The target was a putative metal-sulfur cluster biosynthetic enzyme from Desulfomonile tiedjei.

Target sequence: MSRRDELEQVLSQIIDPETGLSIVRMEIIHDLAEHDGKVSLVFRPSSPVCPMAYSLANAIKQKIGSIEWVDSVTINVENFVRADHLQSLLNG

Starting nanobody, numbered sequentially along the chain: QVQLQESGGGLVQAGGSLRLSCAASGSISKINAMGWYRQAPGKEREFVAGIASSGTTNYADSVKGRFTISRDNAKNTVYLQMNSLKPEDTAVYYCAVSLYPIGSELLPIPEMYDYWGQGTQVTVSS

The two are predicted to dock like this:
């Protein structure tokens, strides 16, 4: 299993409780990339006022960070009114 | 959808104790973090205590040593034991839950919580 496939597998385990769908199928994760254990992605909620943006973005970071070969996770936040605040919480 | 119901509030003399409870209902198999906030008249809502599903806790400095948060995962219920109550503890206390894990350092961040209760009044007379 490639590192990319493993990233997608763990992300598929994050389920929206309202829809029963994984967040991968909600197309809110973009530009997922890995290099030497450094993972980066863009979190782009479908609404700039998404009420779950903080909890979802944090869940994404924690799930990826649980993988043994992951050294770091960088999440850039787009299409969210409080993107800078959320991004600083995730990376601080 | 998750609904939260707080109970255990009331009037108590300074130095006394109260135990708040918050029961979650609805789609509760997915609750991870739970917490308590409070808001006094004319003040902003402030964090009191939070507890992760792992049992890890975080407390506001103003309540450390006096308040204890705990949870019963089988009942999806969070508790706040409040001892040595002071008049400045007077507020409406709100329960909050997150559907996803929250690290202990992020438990004070209100935006991490997805559902909120209606609140229960705690009044501490001098």
């Amino acid at each position: 299993m490639s590192r990319r496939d493993e990233l997608e597998q763990v992300l598929s385990q994050i389920i929206d409780p309202e829809t029963g769908l994984s967040i991968v199928r909600m197309e809110i994760i973009h530009d997922l990339a890995e290099h030497d254990g450094k993972v980066s992605l863009v979190f782009r909620p479908s609404s700039p006022v998404c009420p779950m943006a903080y909890s979802l973005a944090n869940a994404i970071k924690q799930k990826i960070g649980s993988i043994e070969w992951v050294d770091s996770v960088t999440i850039n936040v787009e299409n969210f009114v409080r993107a800078d605040h959320l991004q600083s919480l995730l990376n601080g | 959808q998750v609904q939260l119901q707080e109970s255990g509030g009331g009037l108590v003399q300074a130095g006394g104790s109260l135990r708040l409870s918050c029961a979650a209902s609805g789609s509760i198999s997915k609750i991870n973090a739970m917490g308590w906030y409070r808001q006094a008249p004319g003040k902003e809502r402030e964090f009191v205590a939070g507890i992760a599903s792992s049992g890890t806790t975080n407390y506001a400095d103003s309540v450390k040593g006096r308040f204890t948060i705990s949870r019963d995962n089988a009942k999806n219920t969070v508790y706040l034991q409040m001892n040595s109550l002071k008049p400045e503890d007077t507020a409406v206390y709100y329960c909050a839950v997150s559907l996803y894990p929250i690290g202990s350092e992020l438990l004070p961040i209100p935006e991490m919580y997805d559902y909120w209760g209606q609140g229960t009044q705690v009044t501490v007379s001098s």

All structures and outcomes here were computed rather than measured, with each effect drawn from comparing predicted interfaces.

## Design 1: E111Q

I'd call E111Q a loser for predicted binding. In the nanobody's CDR3 loop, E111 had rested against the target's Y54 and R82 and formed a salt bridge with the arginine. Glutamine offered a similar shape without the charge, and the variant found no reliable pose, suggesting that the charge mattered.

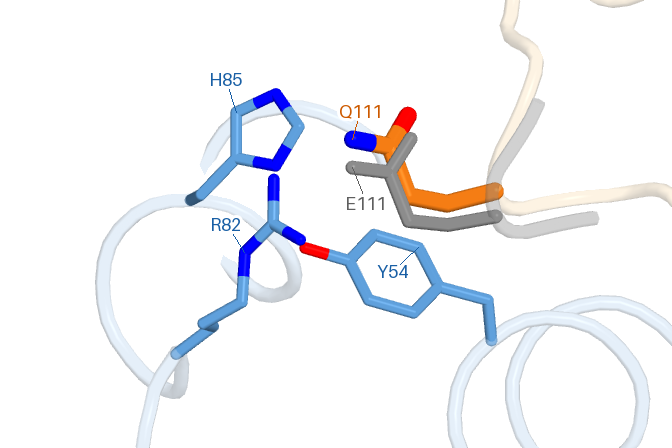
E111Q near target Y54, R82 and H85, with the old side chain gray, the new one orange and target residues blue. The close-ups each come from a single predicted structure, whose polar contacts are dashed; the text follows the consensus of the predictions, so the two can differ.

## Design 2: Y100H

Under Y100H, predicted affinity went down. This CDR3 tyrosine had nestled among target I14, P17, M52, S55, L56 and A59 and hydrogen-bonded to the backbone of I15. Histidine left the pose uncertain, perhaps because its smaller, more polar ring suited this mostly hydrophobic patch poorly.

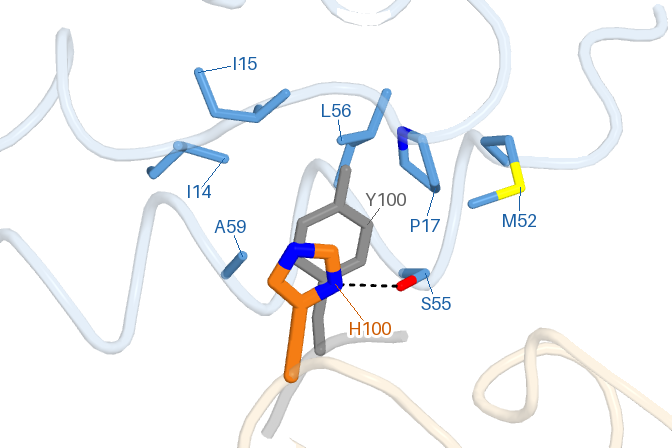
Y100H with target I14, I15, P17, M52, S55, L56 and A59.

## Design 3: D114V

For the D114V variant, the computed strength of binding grew. The CDR3 aspartate had hydrogen-bonded to target S55, whereas valine leaned on M52, which the nanobody's Y100 stopped touching. A compact nonpolar group beside the methionine seemed worth more than the hydrogen bond. This design became the running best.

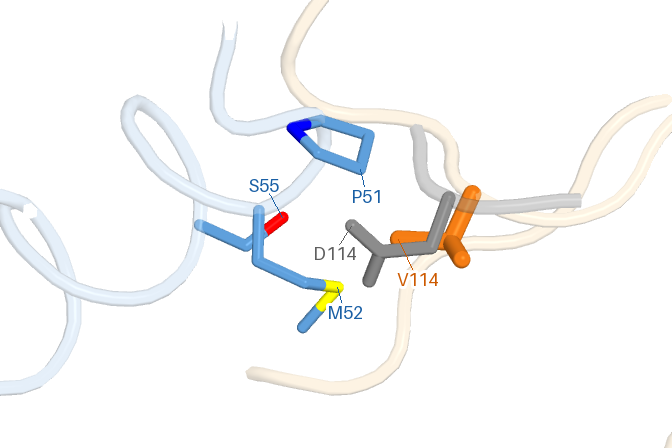
D114V beside target P51, M52 and S55.

## Design 4: P101S

Upon P101S, the complex was predicted to form about as readily as the running best. Both proline and serine at this CDR3 position hydrogen-bonded to target N58 through their backbone, which probably explained why the side chain could change. The proline stayed.

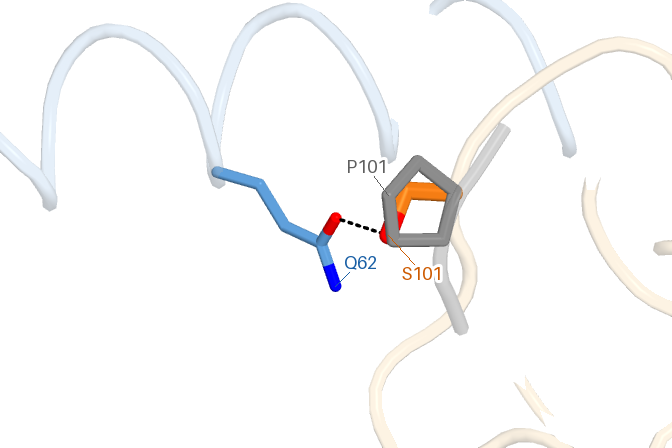
P101S beside target Q62.

## Design 5: Y100I

Grafting Y100I onto the running best greatly loosened its predicted grip. Tyrosine had still contacted target I14, S55, L56 and A59, along with the I15 backbone, but isoleucine gave no dependable pose. Being hydrophobic was apparently not enough without a broad ring to span the patch.

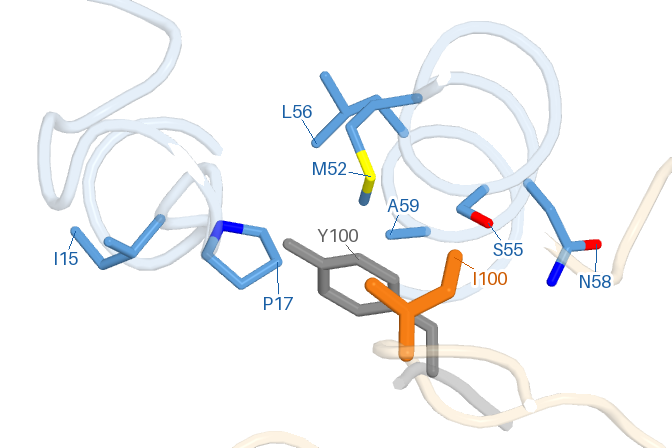
Y100I with target I15, P17, M52, S55, L56, N58 and A59.

## Design 6: Y100H with V114

Y100H was worth a second look, because it also impaired predicted binding with V114 in place. Tyrosine's packing and its hydrogen bond to the target's I15 backbone again gave way to an uncertain pose. A small aromatic ring seemed insufficient in either background.

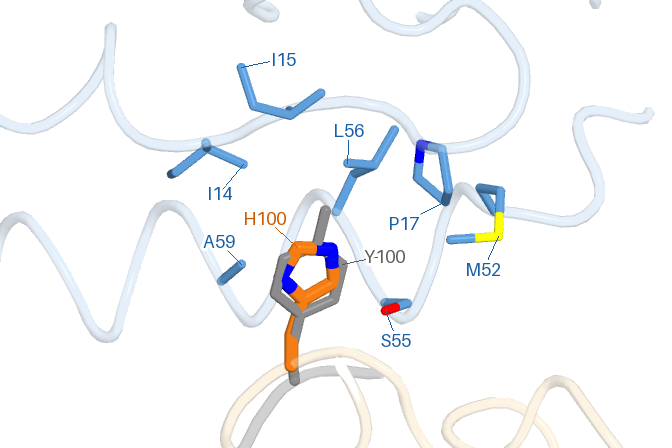
Y100H among target I14, I15, P17, M52, S55, L56 and A59.

## Design 7: M112V

I'd call M112V a heavy loser for modelled binding. The CDR3 methionine had lain against Y54 and N58 on a target helix, and with valine the nanobody could not be placed reliably. The short, branched side chain probably lacked methionine's reach and flexibility.

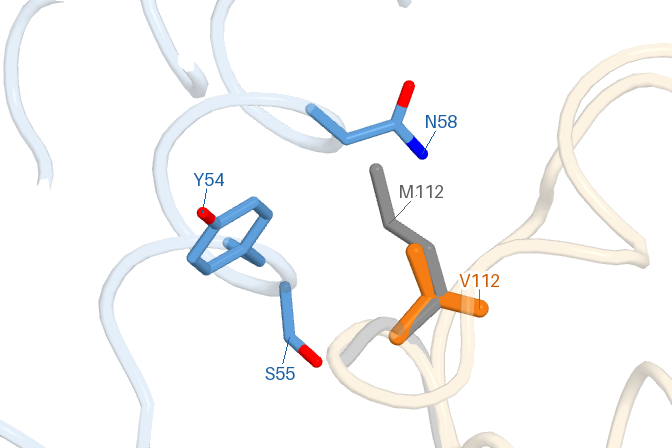
M112V laid onto the earlier design's pose, with target Y54, S55 and N58.

## Design 8: I102G

Under I102G, expected affinity fell sharply. I102 had only grazed target N58, so lost contact hardly explained why the glycine variant had no convincing pose. The isoleucine may have helped hold CDR3 in shape, a job that flexible glycine would do poorly.

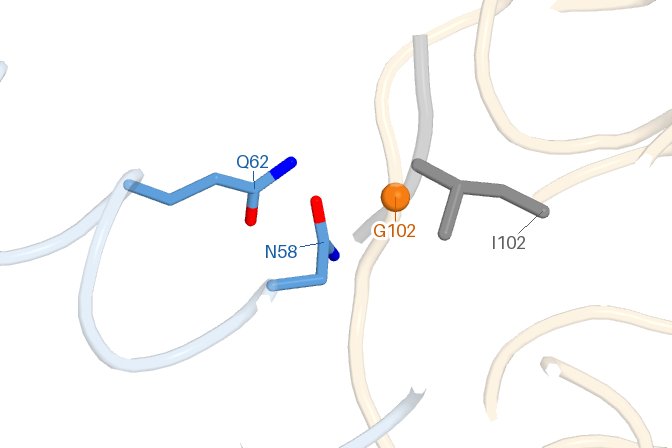
I102G near target N58 and Q62.

## Design 9: L99R

For the L99R variant, the predicted strength of binding shrank. This CDR3 leucine had sat against P17 in a target loop, while arginine left the pose unresolved. A long, charged side chain was likely a poor partner for proline's nonpolar ring.

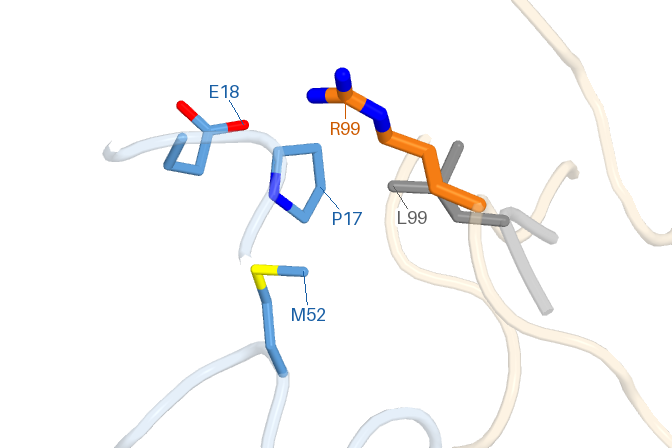
L99R with target P17, E18 and M52.

## Design 10: K30R

Upon K30R, the modelled complex formed about as readily as before. The CDR1 lysine had just brushed target P17, and arginine made no consistent contact, as might be expected at the rim of an interface. The nanobody's L106 and M112 picked up contact with target L89, without apparent benefit. The substitution was not kept.

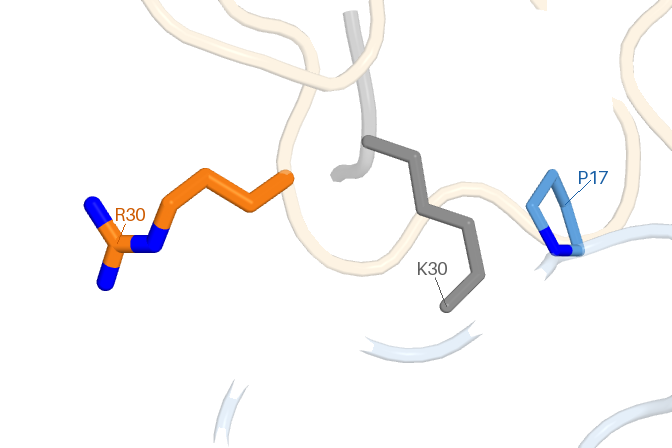
K30R near target P17.

## Design 11: G103D

Grafting G103D onto the running best improved its predicted grip. Glycine and aspartate at this CDR3 position both merely skimmed target Q62, and the nanobody's Y100 lost contact with S55, so the contacts did not explain the gain. Aspartate may have restrained the loop. The new running best carried D114V and G103D.

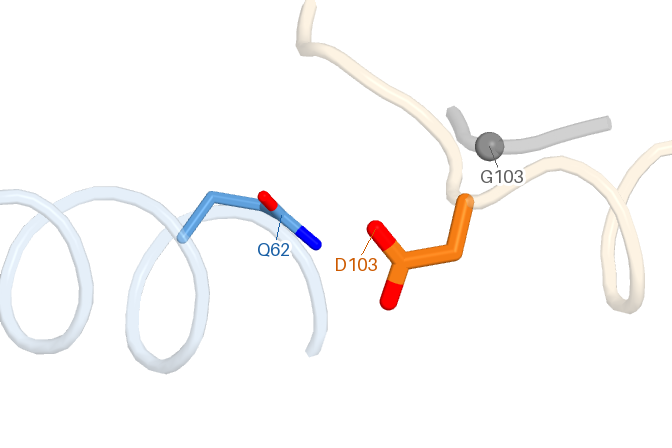
G103D beside target Q62.

## Design 12: I109A

I109A was worth a look, because it severely impaired computed binding. In CDR3, I109 had made a hydrophobic contact with L89 on a target helix. Alanine yielded no trustworthy pose, probably because its lone methyl group could not bridge the gap.

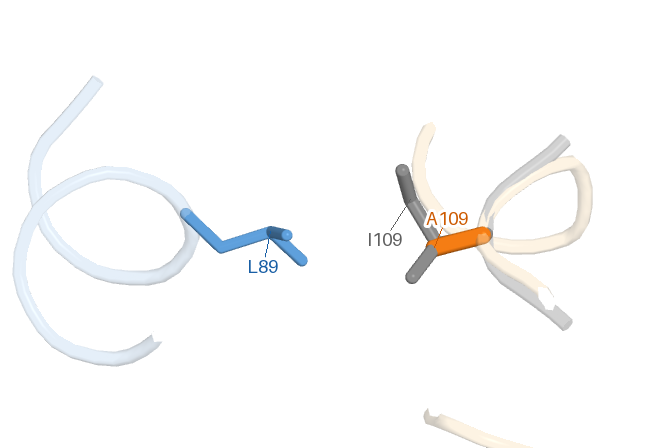
I109A opposite target L89.

## Design 13: V114T

I'd call V114T a loser for predicted binding, by a wide margin. Threonine still touched target M52, but the pose shifted and the nanobody's Y100 regained contact with P17, M52 and S55. Those additions did not compensate. Since threonine is roughly valine with a hydroxyl in place of a methyl, polarity looked like the problem.

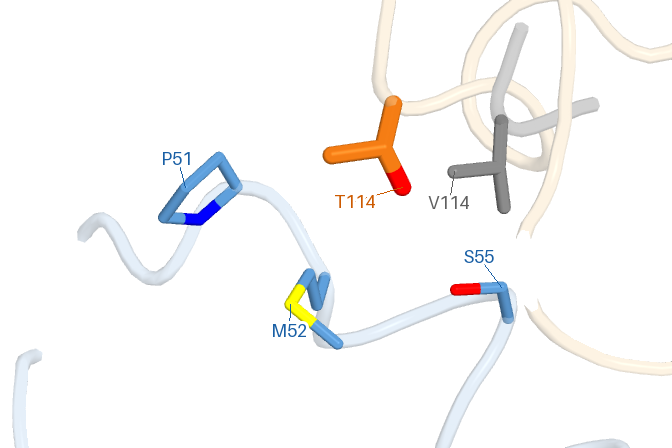
V114T with target P51, M52 and S55.

## Design 14: Y100W

Under Y100W, predicted affinity went up substantially. By this stage, tyrosine's packing had narrowed to target I14 and A59. Tryptophan kept those contacts and also reached S55. Its larger ring system plausibly covered the patch better, consistent with the losses for the smaller histidine and isoleucine. W100 joined V114 and D103 in the running best.

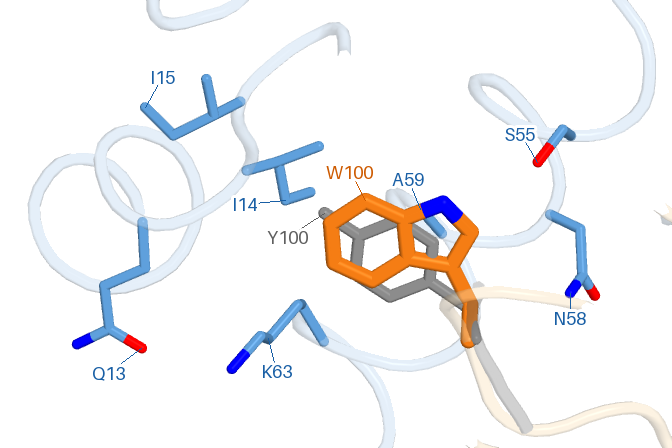
Y100W with target Q13, I14, I15, S55, N58, A59 and K63.

## Design 15: V114F

For the V114F variant, the modelled strength of binding shrank dramatically. Phenylalanine kept valine's contact with target M52. Elsewhere, the nanobody's W100 gained P17 and L56, while its P101 lost Q62. The ring may have been too bulky, nudging the loop out of its preferred fit. Alongside aspartate and threonine, this suggested that the position favored something both small and nonpolar.

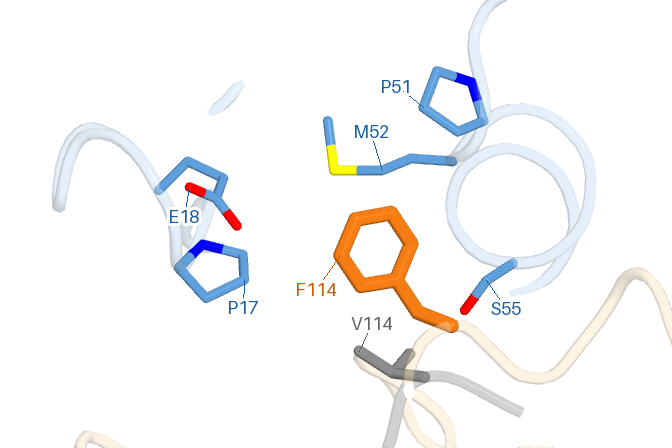
V114F with target P17, E18, P51, M52 and S55.

## Design 16: E111Y

Upon E111Y, the complex was predicted to form far less readily. Glutamate had lain against target Y54 while pairing with R82, and tyrosine produced no credible pose. Like glutamine, it lacked the negative charge, and its bulk may have added to the cost.

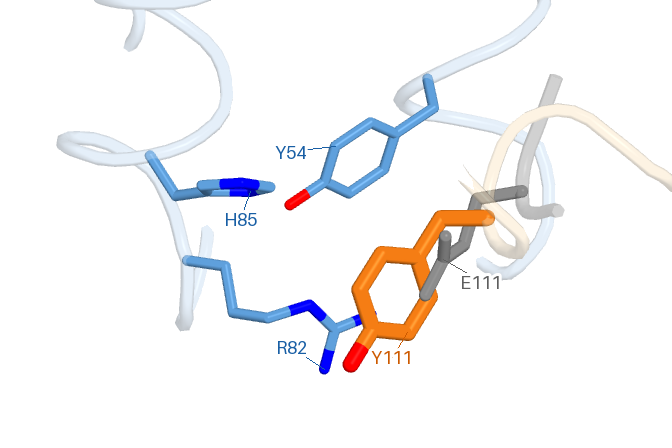
E111Y near target Y54, R82 and H85.

## Design 17: I102L

Grafting I102L onto the running best loosened its predicted grip considerably. Leucine lightly touched target N58, as isoleucine had, and also Q62. The nanobody's E111 gained packing against R82, but its P101 lost Q62 and its L106 lost L89. With glycine also faring badly, isoleucine's particular branching may have supported the loop's shape. The substitution was dropped.

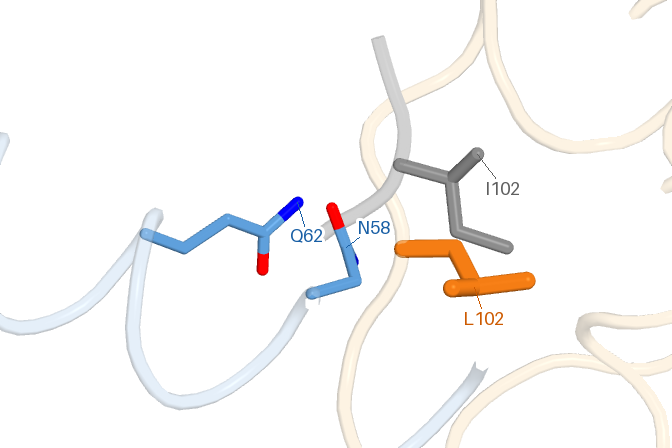
I102L beside target N58 and Q62.

## What the predictions favored

The overall best was design 14, combining D114V, G103D and Y100W. It had a confidently modelled interface and was predicted to bind far better than the starting nanobody.

Final sequence: QVQLQESGGGLVQAGGSLRLSCAASGSISKINAMGWYRQAPGKEREFVAGIASSGTTNYADSVKGRFTISRDNAKNTVYLQMNSLKPEDTAVYYCAVSLWPIDSELLPIPEMYVYWGQGTQVTVSS

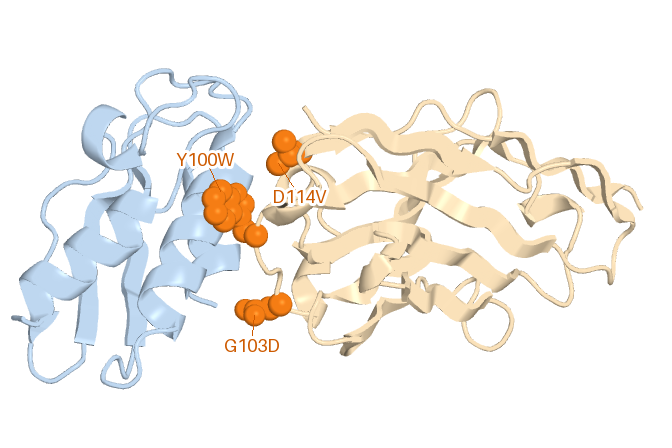
The whole final complex, with the target pale blue, the nanobody pale orange and the side chains that differ from the start as orange spheres.

CDR3 carried nearly all of the interface. The predictions favored a large aromatic residue at 100, with tryptophan the best of those tried, over the target's I14, S55 and A59. At 114 they preferred a compact, nonpolar valine against M52, and at 111 a negatively charged glutamate paired with R82. They also favored keeping sizeable hydrophobic side chains at L99, I109 and M112, which faced target P17, Y54, N58 and L89.

At the edge of the interface, isoleucine at 102 and aspartate at 103 were preferred despite making little contact. Serine at 101 and arginine at 30 were tolerated. The changes to avoid were shrinking the side chains at 100, 109 or 112, removing the charge at 111, putting arginine at 99, replacing I102, and adding polarity or bulk at 114.